Client: The target is the regulatory protein ArsR: MTIADPFDAIADPNRRYLLEELRRAPKTVNELAGGLPISRPAVSQHLKALLDCNLVSVSASGTRRIYTINKPGFDRLNLWLDQFWS

The starting antibody Fv, numbered sequentially along each chain, is: VH: QVQLVQSGAEVKKPGASVKVSCKGSGYTFTGGSIHWVRQAPGQRLEWIGEINPKNGSAYYNQKFKGRVTLTVDISASTAYMELSSLRSEDTAVYYCARLSGSSSGHQYFDVWGQGTLVTVSS VL: DVVMTQSPLSLPVTPGEPASISCRSSQSLVDDDGYNLLNWYLQKPGQSPQLLIYGASNRFSGVPDRFSGSGSGTDFTLKISRVEAEDVGVYYCMQVSVWPPTFGQGTKVEIK

Modelled complex:
């Protein structure tokens, strides 16, 4: 599943949970899956969708892949939301 | 004791739909996903999909996408699998299973339902 | 999809003798934390599957110690040190590392 639209990406409650966890600290798929009742492959699909929308980034630490929030990727969401505050 | 108890065998005609239930007891139903697996006669086990009972999010094997719907009724501790547009090759035993082990870094099906035979014949 | 290939597909054994079942995946099953999410199930005649081994090598609660699992990456083995009559059935490996989860063909173990 590929999601290019950040609005579609945040519509799913599992993806919102993942973003909230990554806001607290960088994490691996295994660490994120420990707090959800879904399969690890399902978590990986959600992370791929978030990566494809640039809401998260991934980097290597040795053999581990560490996911982090990509704050610039939220710019489209912020710009849309800001029009309701003025 | 932890149990998953499925609804009884079904005989269906091609083009019909079937809905199989899976009732969990002896554990916190929202604590692990319910997975569905089928086994056609003489064939390997085949994963159909999973549902997060806490929020109702379902995930499907693309082979079945568009024909299968997974739902839950939390108040009844029951998961459902509905398969539509049945064909003869859908004749199989359908199992539900609970996913466990995630907090320890592992994932496995520790409890299985007894299976539900669905026969599709013209 | 990750293809899981078991060998042999049929394994007639004499009671009391060892048995060994191979499972090979088409890609590595090692996750980011080094775990192999490869499980072994036994389906006895007329029954639903039951978990034997998880994470390649961990015996599930209540499983006799004659069952052991080993392997990593793409090559995995289930061993039964001394086959007993109640061990007959079909043994499946299953991966839960890569979408979608997939099973091997099964290995039918029977008494000869």

Consultant: All structures and binding effects here are model predictions, so experiments might show something different.

Client: What does H:S102→E + H:Q107→Y do?

Consultant: Predicted binding is much weaker. In the starting heavy chain, H:Q107 hydrogen-bonds to the backbone of target I38 and R40 and rests against S39 and R40, while H:S102 only grazes the target. Tyrosine may fit poorly where the glutamine amide sits, but the variant has no reliable pose, and either mutation could be responsible.

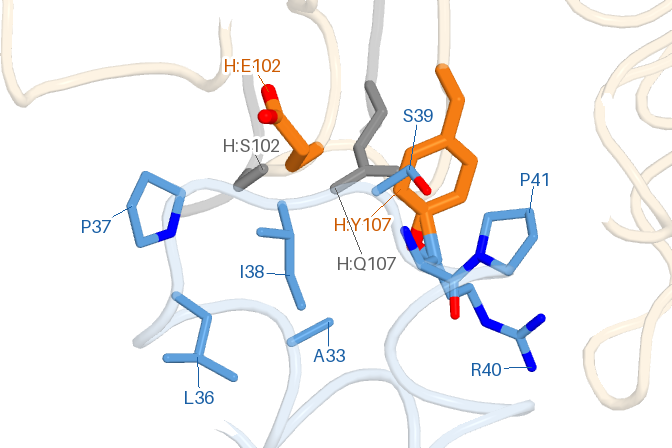
H:Q107→Y + H:S102→E near target A33 and L36 through P41, with old side chains gray, new ones orange and target residues blue. Each close-up shows one of several predicted models, with close polar atoms joined by dashes; a bond that most other predictions lack is treated as absent in the text.

Client: And L:D31→S, in the light chain?

Consultant: It is predicted to weaken binding. L:D31 lightly touches target N30 and R40. Serine removes a negative charge near that arginine, a plausible cost, though the new geometry is uncertain.

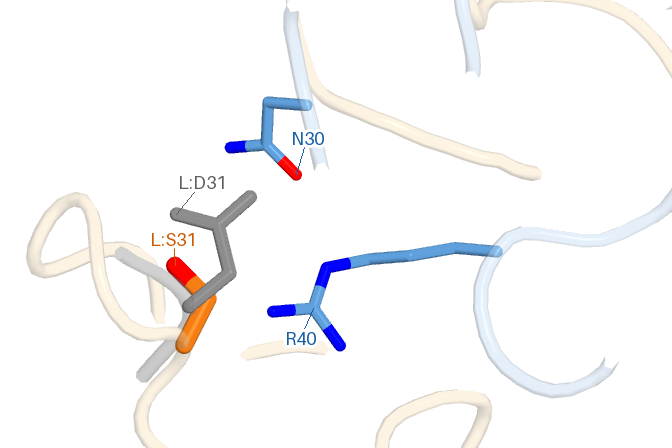
L:D31→S beside target N30 and R40.

Client: How about H:S33→V + L:W99→S?

Consultant: The calculation disfavors it. H:S33 hydrogen-bonds to the backbone of target P37, and L:W99 covers target P41, A42 and Q45. A hydroxyl and a broad ring disappear together, and no dependable structure shows which matters.

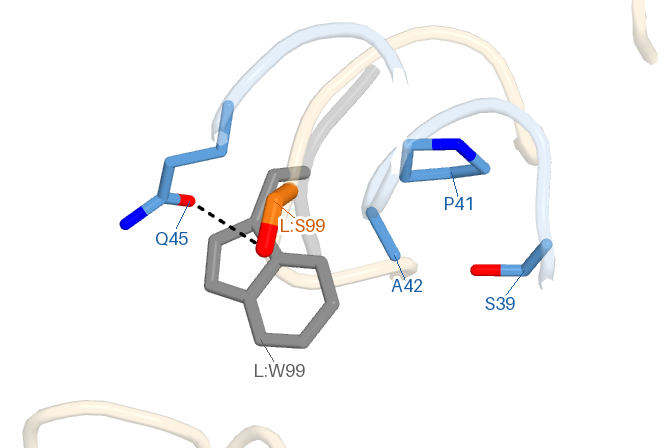
L:W99→S with target P41, A42 and Q45.

Client: What happens with H:L99→G + H:S102→T?

Consultant: The pair is predicted to destabilize the complex greatly. H:L99 lies against target I38 and S39, whereas H:S102 is peripheral. Glycine could leave a gap and loosen CDR-H3, but the pose is unresolved and the two effects cannot be separated.

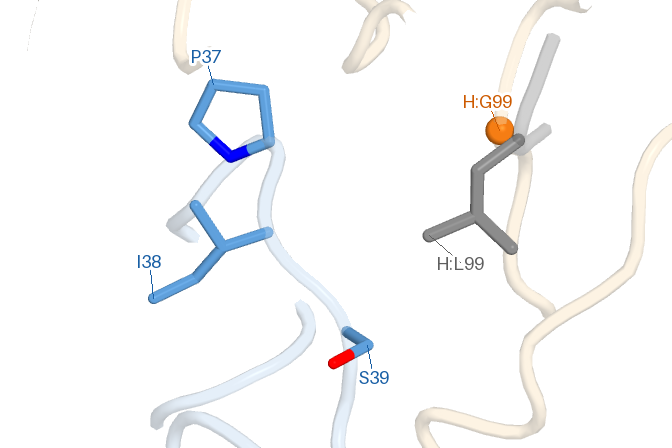
H:L99→G with target P37, I38 and S39.

Client: And H:Q107→R + L:W99→F?

Consultant: It comes out far behind in the prediction, with no trustworthy pose. Arginine replaces the backbone-binding amide with a positive charge near target R40, while phenylalanine offers target P41, A42 and Q45 a smaller ring. Both variants that replace H:Q107 fare very poorly, suggesting it matters, although neither isolates it.

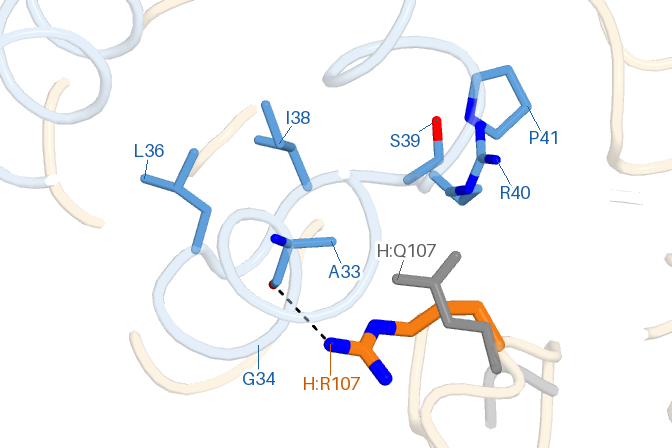
H:Q107→R near target I38, S39 and R40.

Client: What about H:G101→R?

Consultant: Predicted binding is stronger, and this variant becomes the template for further mutations. Glycine makes no lasting contact, but arginine reaches from CDR-H3 to hydrogen-bond with the backbone of target A33 and L36. Carbonyls exposed at a helix end probably suit its positive donor group. Elsewhere, L:D32 gains contacts with target R64 and R65, while H:S57 loses its bond to target N14.

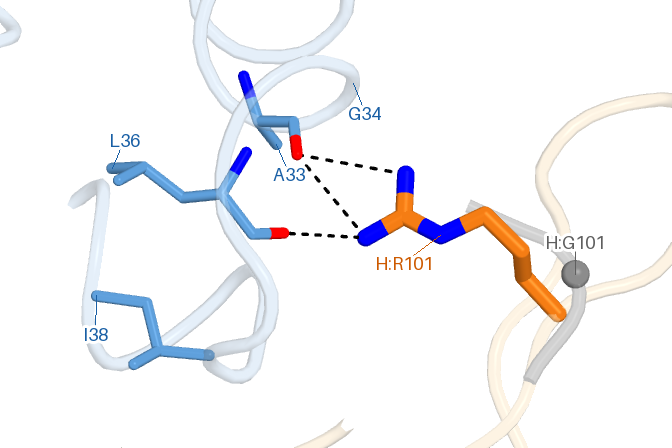
H:G101→R with target A33, G34 and L36.

Client: How does H:R101→H compare?

Consultant: It is disfavored by the calculation. Both backbone bonds vanish, and histidine finds no steady partner, probably because it is shorter and mostly uncharged. The template keeps arginine.

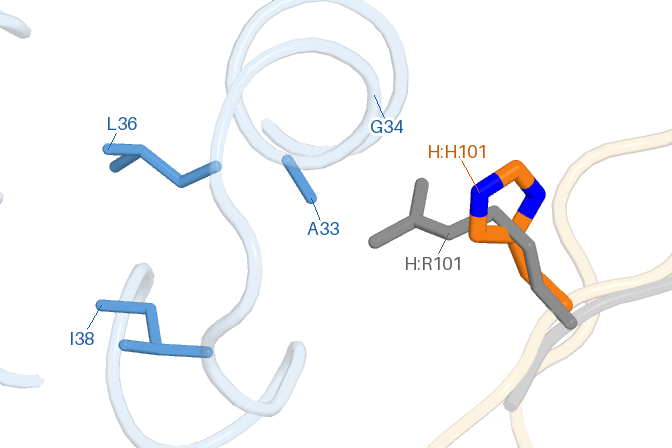
H:R101→H with target A33, G34 and L36.

Client: What does H:S57→Q do?

Consultant: Predicted binding is weaker. In this template, the serine only brushes target D12, P13 and N14. Glutamine adds a hydrogen bond to D12, but H:N55 loses target P13 and N14, and H:N52 loses target P37. The longer side chain seems to disturb its CDR-H2 neighbors.

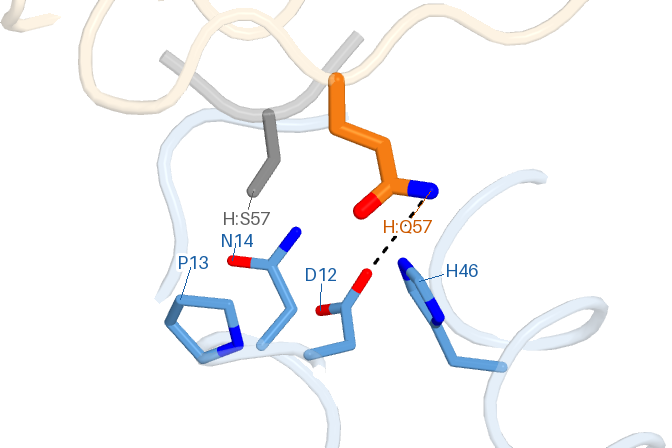
H:S57→Q near target D12, P13 and N14.

Client: And L:S97→F?

Consultant: It is predicted to stabilize the complex and joins the template. Serine binds target R40 through a backbone hydrogen bond; phenylalanine instead lies against that arginine. An aromatic face suits arginine's flat, charged end, which may outweigh the lost bond and H:Y59's lost contact with target I38.

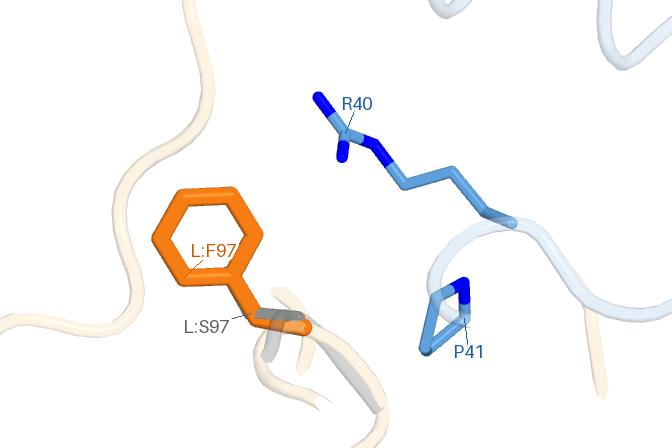
L:S97→F beside target R40 and P41.

Client: What about H:R101→Y?

Consultant: This comes out behind in the prediction. Tyrosine keeps the hydrogen bond to the backbone of target L36 but not A33. As with histidine, a ring appears unable to match arginine's flexible reach, charge and multiple donors.

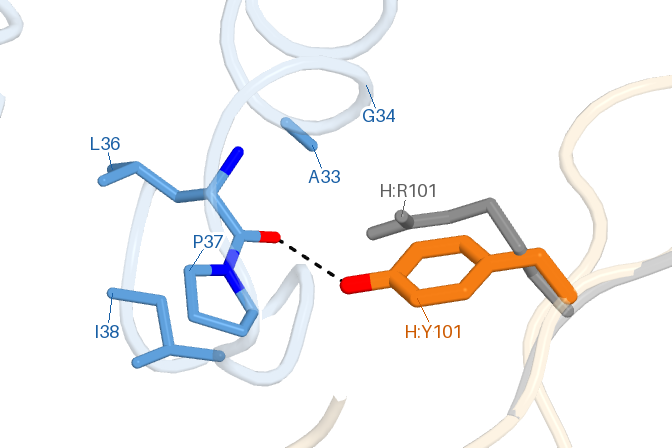
H:R101→Y with target A33, G34 and L36.

Client: How does L:W99→L fare?

Consultant: The calculation favors it, so it carries forward. Leucine retains tryptophan's contacts with target P41 and A42, though not Q45 in this model. H:Y59 regains target I38, while L:F97 loses its contact with target R40. A smaller hydrophobic group may let the interface settle more comfortably.

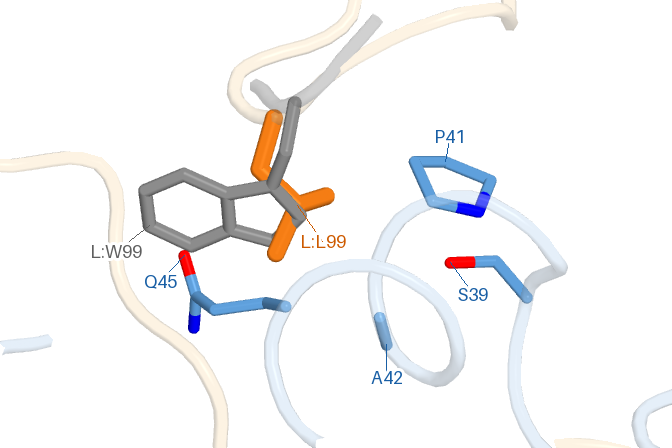
L:W99→L with target P41, A42 and Q45.

Client: And H:S33→V by itself?

Consultant: It is predicted to weaken binding sharply. Hydrogen bonds to the backbone of target P37 give way to simple packing. H:N52 also loses its bond to target N14, and H:N55 and H:L99 lose contact with target P13 and I38, respectively. Branched valine probably crowds this spot.

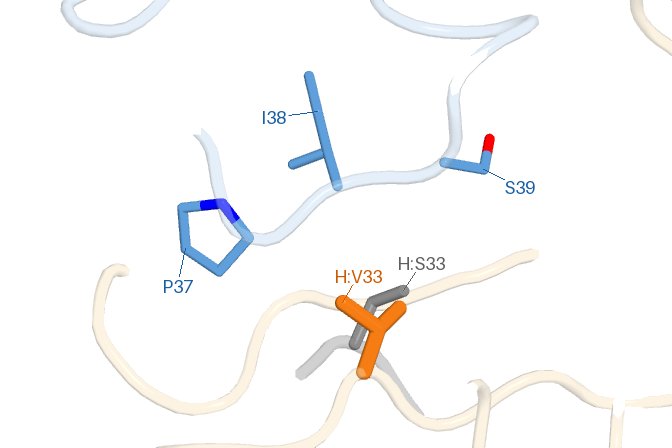
H:S33→V beside target P37, I38 and S39.

Client: What comes of H:E50→R + H:R101→L?

Consultant: Predicted binding is far weaker. H:E50 hydrogen-bonds to both the backbone and side chain of target S39. Arginine cannot take over as an acceptor, and leucine cannot donate H:R101's bonds to target A33 and L36. Either loss could contribute, and no convincing pose emerges.

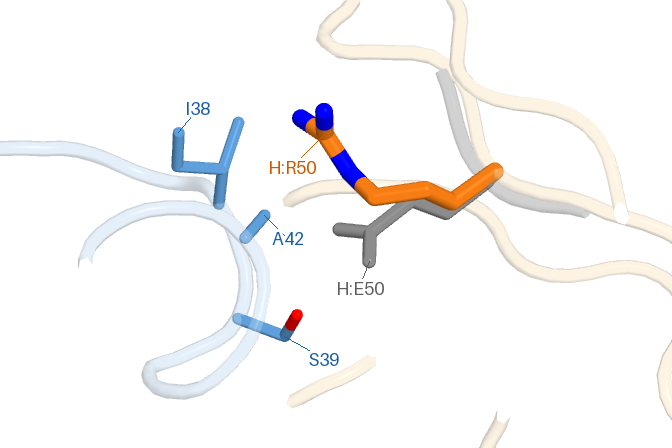
H:E50→R laid onto the template's pose, near target I38, S39 and A42.

Client: What does H:S57→Q do in the current template?

Consultant: It is again predicted to destabilize the complex. Here serine hydrogen-bonds to target N14, and glutamine keeps that bond while adding D12. Farther away, L:D33 gains contact with target N30, and L:D32 loses a bond to the backbone of target R65. These contacts do not clearly explain the result.

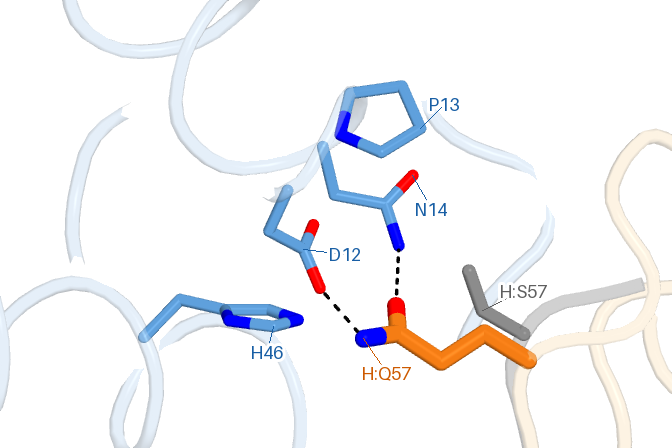
H:S57→Q with target D12, N14 and H46.

Client: How about H:G32→Y + L:P101→L?

Consultant: The pair comes out ahead in the prediction, and both enter the template. Tyrosine, like glycine, only skims target P37, while leucine makes a faint new contact with target P41. H:P53 now rests on P37, but H:S33 loses its bonds there and H:L99 loses target I38. The loops may be shifting, but the contacts leave the gain unexplained, and neither mutation can be credited alone.

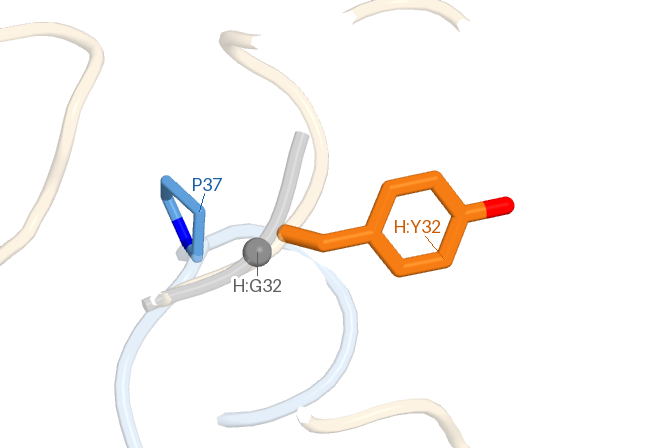
H:G32→Y beside target P37.

Client: And L:D33→L?

Consultant: Predicted binding is essentially unchanged, so the template keeps aspartate. A salt bridge to target R64 is exchanged for packing against N30 and R64, and L:D32 loses its salt bridge to target R65. The new packing may roughly offset the lost charge pairing.

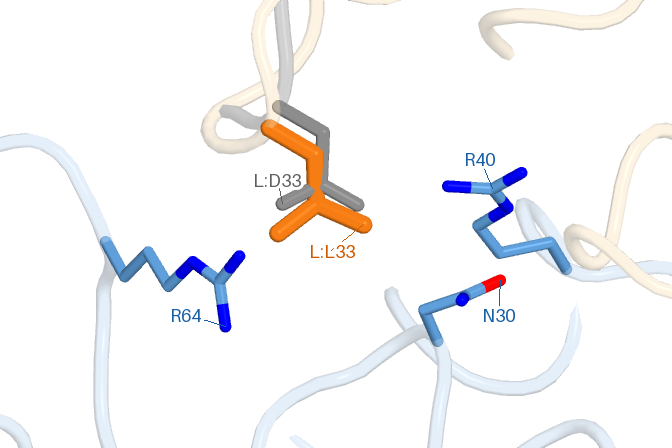
L:D33→L near target N30, R40 and R64.

Client: Which variant ranks highest overall?

Consultant: The one carrying H:G32→Y + H:G101→R + L:S97→F + L:W99→L + L:P101→L. Its predicted binding is much stronger than the starting design's, and its interface is modelled with confidence.

Its sequence is: VH: QVQLVQSGAEVKKPGASVKVSCKGSGYTFTGYSIHWVRQAPGQRLEWIGEINPKNGSAYYNQKFKGRVTLTVDISASTAYMELSSLRSEDTAVYYCARLSRSSSGHQYFDVWGQGTLVTVSS VL: DVVMTQSPLSLPVTPGEPASISCRSSQSLVDDDGYNLLNWYLQKPGQSPQLLIYGASNRFSGVPDRFSGSGSGTDFTLKISRVEAEDVGVYYCMQVFVLPLTFGQGTKVEIK

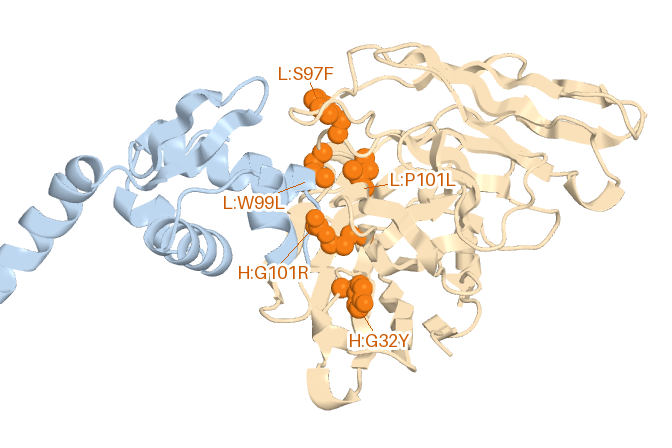
The whole final complex, with the target pale blue, the binder pale orange and side chains that differ from the start as orange spheres.

Client: What does this target want from a binder?

Consultant: The predictions favor polar side chains that meet the target's backbone from A33 to R40: arginine at H:101, glutamine at H:107 and glutamate at H:50, with H:L99 packing alongside. The evidence is firmest for H:R101, since the others change only in paired mutations. H:N52, H:N55, H:S57 and H:Y59 surround target N14 with hydrogen bonds.

On the light chain, the calculations prefer phenylalanine to serine at L:97, and leucine to tryptophan at L:99, against target P41 and A42. The acidic L:D31, L:D32 and L:D33 pair with target R40, R65 and R64, respectively, although leucine does about as well at L:33. H:Y32 and L:L101 are favored as a pair.

The predictions argue against histidine or tyrosine at H:101, serine at L:31, and enlarging H:S33 to valine or H:S57 to glutamine. Small side chains seem to suit those two serine positions, even where a larger one would add a hydrogen bond.